Side-chain substitutions in a minibinder against a CCL2-like lectin domain

The target was a CCL2-like lectin domain-containing protein from Crepidotus variabilis, possibly represented here by just one domain.

Target sequence: MSKPTAGRYVIYSRVLSSTGQKLSLTYSGNQNEGLTITPLANTPKQMWVIKDSSSTTSYISPYTSSGDEVGWGAGPVVLPPGGYVWTLRGGDWGYTIQDGAKTAYWSVGNAAVNTKVSIGKDNGTLSRWIFEKA

Its site combined strand residues, including Trp72 and Leu79, with loops spanning Asn30 to Glu33, Pro80 to Val85 and Asp99 to Thr103. The binder was a helical protein of 77 residues.

Starting binder sequence: MKLSRKELERRARPIVRQVARELFEGRMPAIKHGSVPPEKIPPGYYDRAFFMREKMRKYPGFFRKVGIRRLKKELAQ

Modelled complex:
């Protein structure tokens, strides 16, 4: 499956919270802080700009600071531009978001509000994301 | 007590250098795992001291905000 087209998205976990909420990737507004998942509310801090880098890789930028990039810190974090790219691949359960060499996955440890996103091993559905045009 | 902007920036300077070091160290796995492809690595950016100096020069607002945020957290303890 191909990567998402360039554009603006909300990005939420395949797995719902224990109370049935969609948990959306959220930028705190503070650079170099870990990204979290929070109940989908279509706020500007839950919106992400996907820009093409190659046929399989993209830049991911927060909508509220689209000149910045999601890069690699203690997990995915918003940083000043540094050329950070991510491999986005669609599958039966949603998208995986991986490093450029496809060795590690964006994951959450559980589908709970305010869980931080990590970069690590494939954690099944907890490493799968839904991209919706916003 | 309310510190001036200049005093906050002065006290945050060692923290800013720590943030720059952390940025360099986080870039290493990104490079290793192909998330900063070789063509996107400017000359000299494999050198820690050069990288830190150029990033602090180029993005001073980032380092100031992160540095002051950490300083304020330390002062609140």
């Amino acid at each position: 499956m191909s990567k998402p087209t360039a554009g603006r998205y909300v990005i939420y976990s395949r797995v719902l919270s224990s109370t049935g909420q969609k948990l959306s990737l959220t930028y705190s507004g503070n650079q170099n802080e870990g990204l979290t998942i929070t109940p989908l509310a279509n706020t500007p801090k839950q919106m992400w700009v996907i820009k093409d880098s190659s046929s399989t890789t993209s830049y991911i930028s927060p909508y509220t600071s689209s000149g910045d990039e999601v890069g690699w810190g203690a997990g995915p974090v918003v940083l000043p531009p540094g050329g950070y790219v991510w491999t986005l691949r669609g599958g039966d359960w949603g998208y995986t978001i991986q490093d450029g060499a496809k060795t590690a996955y964006w994951s959450v440890g559980n589908a709970a509000v305010n869980t931080k996103v990590s970069i690590g091993k494939d954690n099944g559905t907890l490493s799968r994301w839904i991209f919706e045009k916003a | 007590m309310k510190l001036s902007r200049k005093e906050l920036e002065r006290r945050a300077r060692p923290i800013v250098r720590q943030v720059a070091r952390e940025l360099f160290e986080g870039r290493m796995p990104a490079i290793k795992h192909g998330s900063v492809p070789p063509e996107k690595i400017p000359p000299g950016y494999y050198d820690r001291a050069f990288f830190m100096r150029e990033k602090m020069r180029k993005y001073p607002g980032f380092f100031r905000k992160v540095g002051i945020r950490r300083l304020k957290k330390e002062l609140a303890q």

All structures and outcomes below were computed by prediction, not measured, and real binding may differ. Each variant was made from, and compared with, the best binder so far, called the working design.

1. H33R and V36T altered the end of the binder's first helix and the following loop. His33 had rested against target Trp72 and Asp99 and hydrogen-bonded to Gly100, Ala101 and Thr103, while Val36 lay against target Tyr84. The predicted effect on binding was strongly unfavorable. No reliable complex emerged, perhaps because arginine fitted the histidine's niche poorly, although threonine's added polarity could also have mattered.

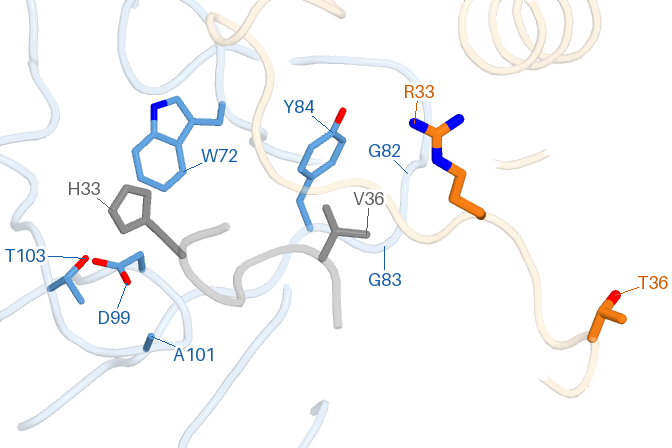
H33R and V36T overlaid on the earlier pose near target Trp72, Tyr84 and Asp99, with old side chains gray, new ones orange and target residues blue. The close-ups each come from a single predicted structure, whose polar contacts are dashed; some don't hold up in repeat predictions, and the text doesn't count them.

2. E54V and K55Y lay in the binder's second helix, and P60A in its third. Only Lys55 had made a steady contact, a hydrogen bond to the backbone of target Pro81. Predicted binding worsened greatly. Tyr55 merely grazed target Pro80 and Pro81, and binder Ser35 left target Trp72. New links from binder Arg27 to target Tyr84 and binder Lys73 to target Glu33 apparently did not compensate.

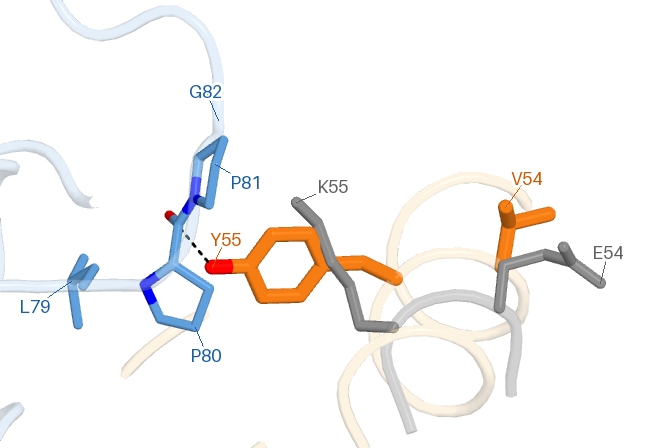
K55Y and E54V near target Pro80 and Pro81.

3. H33S, K40W and V66L replaced the binder's histidine beside target Trp72, a loop lysine that met target Tyr59 and Gly83, and a third-helix valine that brushed target Gln31 and Asn32. Introducing them was predicted to lower binding sharply. The binder had no dependable placement. Serine probably could not fill the histidine's space, but either enlargement might also have interfered.

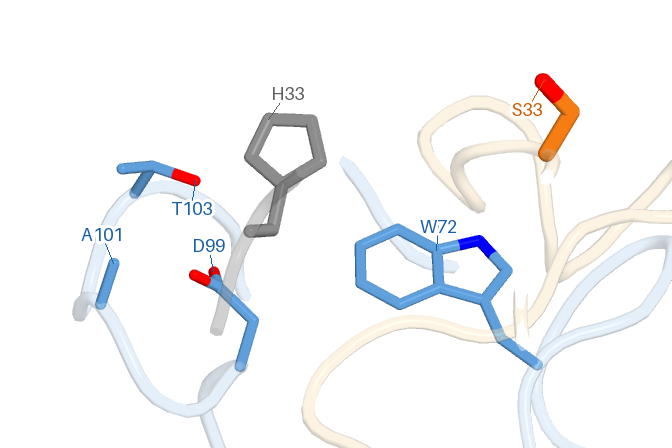
H33S overlaid on the earlier pose near target Trp72, Asp99 and Thr103.

4. E22M, F62L and R69F were combined. Binder Glu22 had no steady partner, Phe62 nestled among target Gln31, Asn32, Leu79 and Pro80, and Arg69 met target Asn30 and Gln31 and formed a salt bridge with Glu33. Modelled binding with these substitutions fell steeply. The docking became uncertain, plausibly because the third helix lost both a broad ring and a polar partner for that loop.

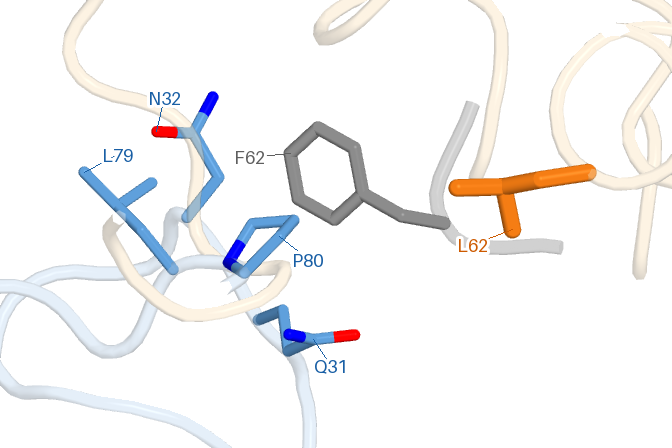
F62L overlaid on the earlier pose among target Gln31, Asn32, Leu79 and Pro80.

5. L23K and K40Y changed the binder's first-helix leucine against target Leu79 and its lysine hydrogen-bonded to target Tyr59. The expected effect on binding was highly unfavorable. No clear pose remained. A charge beside hydrophobic Leu79 may have been costly, though the ring at binder position 40 could not be excluded.

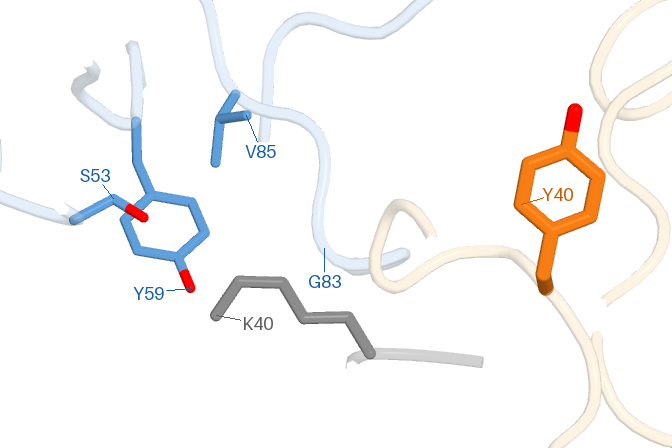
K40Y overlaid on the earlier pose near target Tyr59 and Gly83.

6. G26D added a side chain to the binder's first helix, where glycine had only skimmed target Trp72. Predicted binding improved, and the variant became the working design. Asp26 lay against target Gly73, suggesting that it filled vacant space. Replacing a flexible glycine may also have steadied the helix.

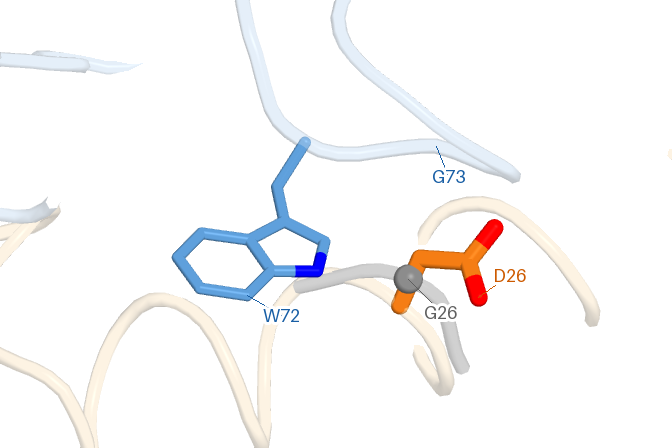
G26D beside target Trp72 and Gly73.

7. G34Y placed a ring in the binder loop, where glycine had lightly touched target Val85, Gly100 and Ala101. Introducing it was predicted to weaken binding severely. No trustworthy complex formed. This lone substitution suggested that the turn needed glycine's small size or unusual backbone angles.

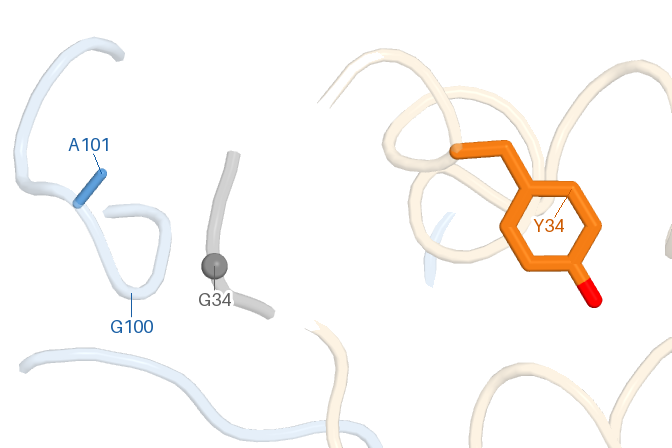
G34Y overlaid on the earlier pose near target Gly100 and Ala101.

8. F62H and R69E changed the binder's ring against target Leu79 and Pro80 and reversed the charge facing target Glu33. Computed binding with this pair dropped markedly. The pose was unresolved. Repulsion between the glutamates and a smaller, more polar ring were both plausible causes.

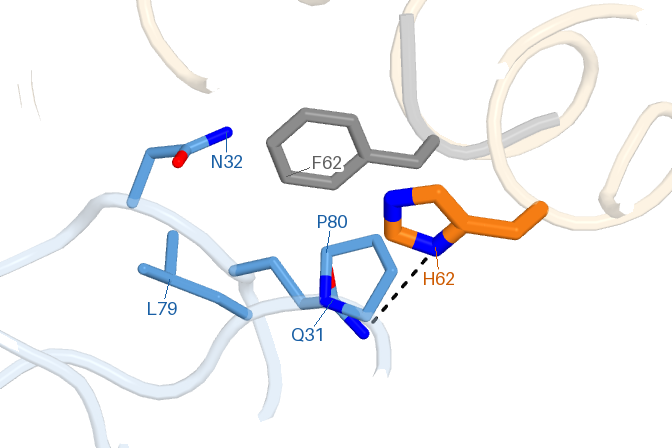
F62H near target Gln31, Asn32, Leu79 and Pro80.

9. H33I, V36L and P37I replaced the binder residues touching target Trp72, Tyr84 and Val85, respectively. The predicted effect was very unfavorable for binding. No convincing arrangement was found. Isoleucine lacked histidine's side-chain hydrogen bonding, and the other substitutions may have reshaped the loop.

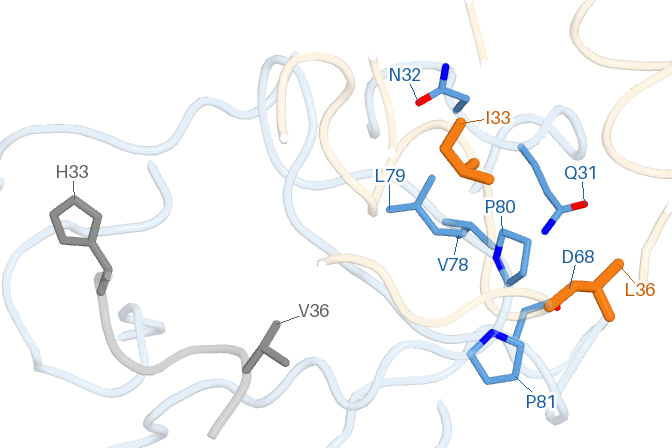
H33I and V36L overlaid on the earlier pose, with target Gln31, Asn32, Leu79 and Pro80 drawn.

10. Y59I and R69V removed the binder's tyrosine over target Pro80 and Pro81 and its arginine beside target Asn30 and Glu33. Predicted binding worsened substantially. The binder's position became doubtful. Aromatic rings stack well on proline, and valine cannot offer side-chain hydrogen bonds, so either loss could have contributed.

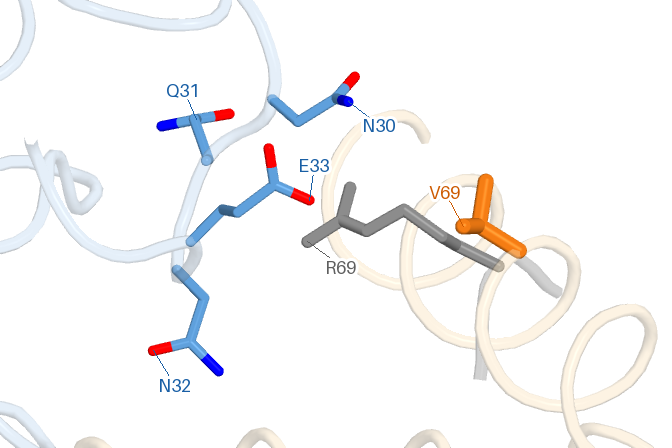
R69V overlaid on the earlier pose near target Asn30, Gln31 and Glu33.

11. R27Y, P37L and R48K came together. Binder Arg27, in the first helix, had hydrogen-bonded to the backbone of target Gly82, Pro37 touched target Val85, and Arg48 had no lasting contact. Introducing them was predicted to raise binding, and all three entered the working design. Tyr27 kept the hydrogen bond while settling against target Gly82 and Tyr84. Leu37 still met Val85, although binder Ala30 lost contact with Tyr84. The added aromatic packing was a plausible explanation, but was not isolated.

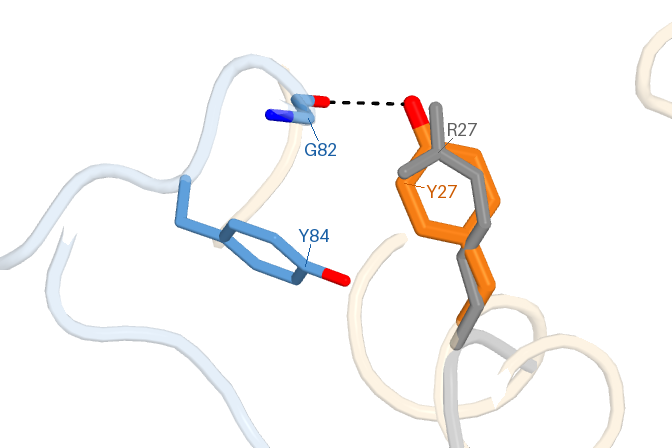
R27Y beside target Gly82 and Tyr84.

12. P29I and K32E changed two residues in the binder's first helix, neither in steady contact with the target. Modelled binding with the pair improved, and both joined the working design. Ile29 leaned on target Trp72, while Glu32 found no partner. Binder Ala30 regained target Tyr84, and binder His33 added a hydrogen bond to target Asp99. Covering the tryptophan and removing a helical proline may have helped, though Glu32 might have contributed indirectly.

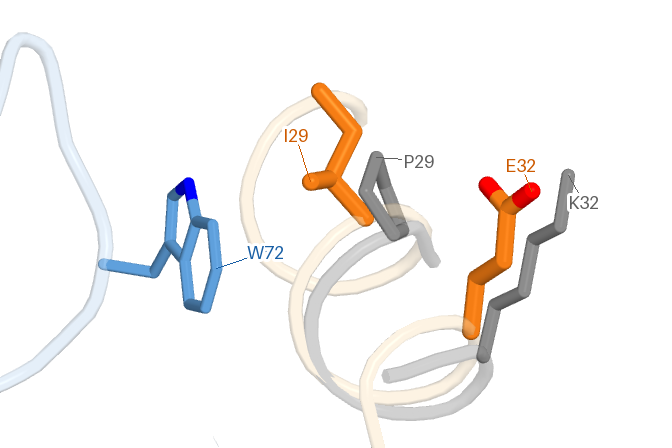
P29I and K32E with target Trp72.

13. D26E lengthened the binder's acidic side chain against target Gly73. The predicted effect on binding was roughly neutral, so the working design kept aspartate. Glu26 reached target Trp72 as well as Gly73, suggesting that either length fitted and that the extra contact added little.

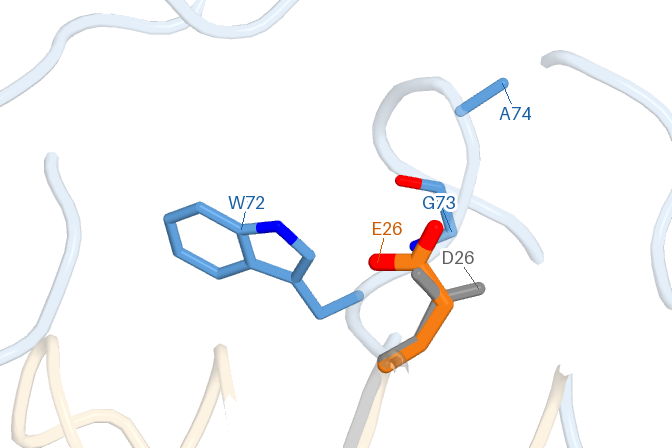
D26E near target Trp72, Gly73 and Ala74.

14. Y27N and S35Y replaced the binder's ring against target Gly82 and Tyr84 and a loop serine that touched target Trp72 and hydrogen-bonded to the Val85 and Gly100 backbones. Predicted binding deteriorated greatly. Asn27 made no steady contact. Tyr35 reached target Trp72, Trp86 and Asp99, but kept only its main-chain hydrogen bond to Val85. Binder His33 lost bonds to target Asp99 and Gly100, and binder Ala30 left Tyr84. The added bulk probably disturbed a closely fitted network, compounding the loss at position 27.

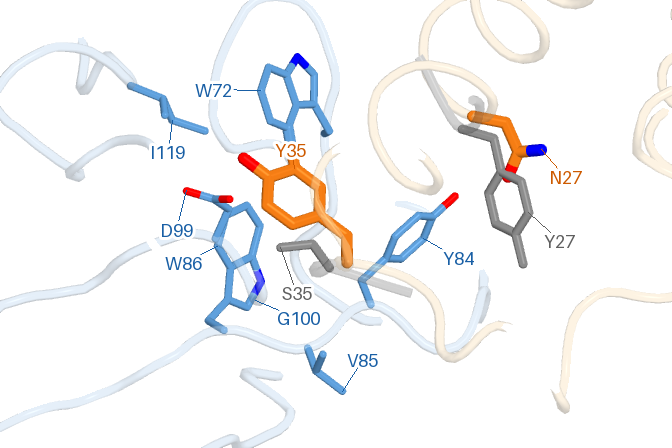
S35Y and Y27N near target Trp72, Tyr84, Val85, Trp86 and Asp99.

15. G34K and V66G altered two light binder contacts, with target Gly100 and Ala101 and with target Gln31 and Asn32, respectively. Introducing them was expected to reduce binding drastically. No stable placement was predicted. This agreed with a need for Gly34, although the new glycine could also have loosened the third helix.

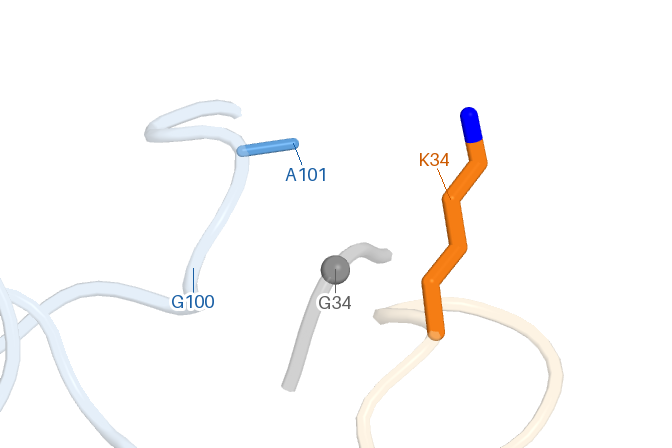
G34K overlaid on the earlier pose near target Gly100 and Ala101.

16. Y59L, F62H and V66A shrank three binder residues facing the target's Pro80, Pro81 and Gln31 region. Computed binding with them fell considerably. Leu59 retained only Pro80. His62 hydrogen-bonded to Gln31 and still met Pro80, but lost Asn32 and Leu79, while Ala66 made no steady contact. Binder Lys55 also released Pro81. New contacts from binder Leu37 and Lys40 to target Gly83 seemed insufficient to offset the thinner packing.

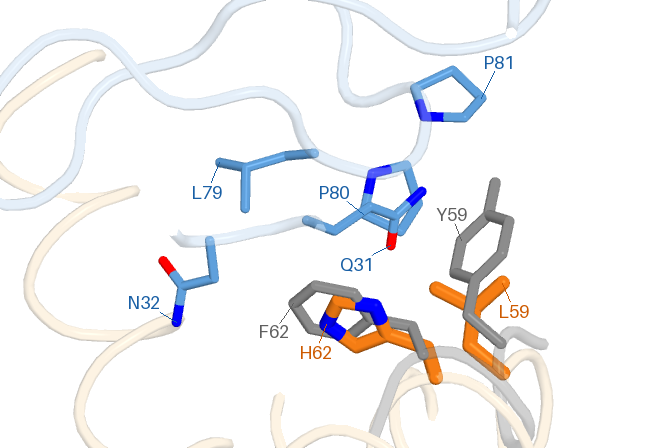
F62H and Y59L near target Gln31, Leu79, Pro80 and Pro81.

17. L37A and R69Q shortened the binder's leucine against target Val85 and neutralized the arginine paired with target Glu33. Predicted binding stayed about the same, and the working design was unchanged. Gln69 hydrogen-bonded to target Asn30, while Ala37 made a backbone hydrogen bond to target Gly83. Binder Lys40 also touched Gly83, and binder Val36 left target Tyr84. The salt bridge thus appeared dispensable here, perhaps because new contacts compensated.

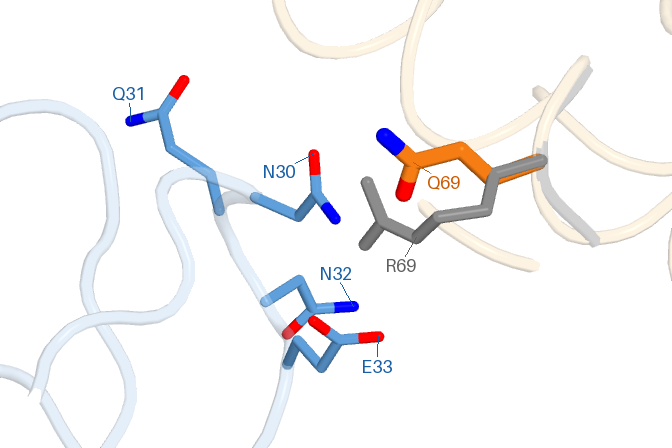
R69Q near target Asn30, Gln31 and Glu33.

The best design was variant 12, carrying G26D, R27Y, P29I, K32E, P37L and R48K. Its interface was modelled with confidence, and its predicted binding was far better than at the start.

Final binder sequence: MKLSRKELERRARPIVRQVARELFEDYMIAIEHGSVLPEKIPPGYYDKAFFMREKMRKYPGFFRKVGIRRLKKELAQ

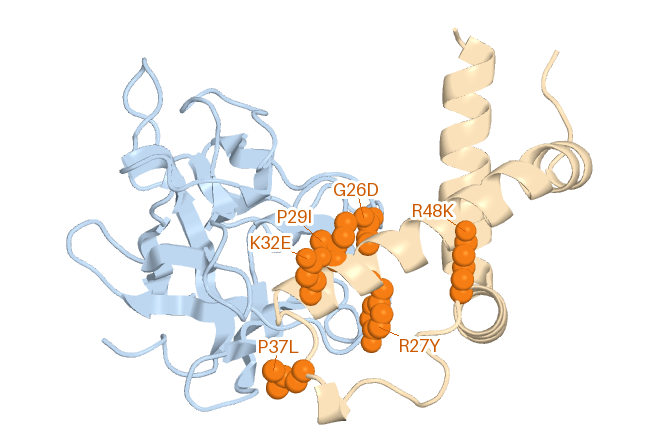
The final complex, with the target pale blue, the binder pale orange and side chains differing from the start as orange spheres.

The predictions favored a binder that enclosed target Trp72 and Tyr84 with hydrophobic Ile29, small Ala30 and aromatic Tyr27, with either acidic residue at position 26 beside target Gly73. They favored keeping binder His33, Gly34 and Ser35, a compact turn hydrogen-bonded to target Val85 and the Asp99 loop. Around target Leu79, Pro80 and Pro81, they favored binder Leu23, the rings of Tyr59 and Phe62, and the hydrogen bond from Lys55. Binder position 69 appeared to suit a polar hydrogen-bond donor, arginine or glutamine, and position 37 accepted leucine or alanine.

The predictions most clearly disfavored bulk at binder position 34. Replacing His33, enlarging Ser35, putting a ring at position 40, shrinking the aromatics at 59 and 62, or making position 69 acidic or hydrophobic also accompanied large predicted losses, though always alongside other substitutions.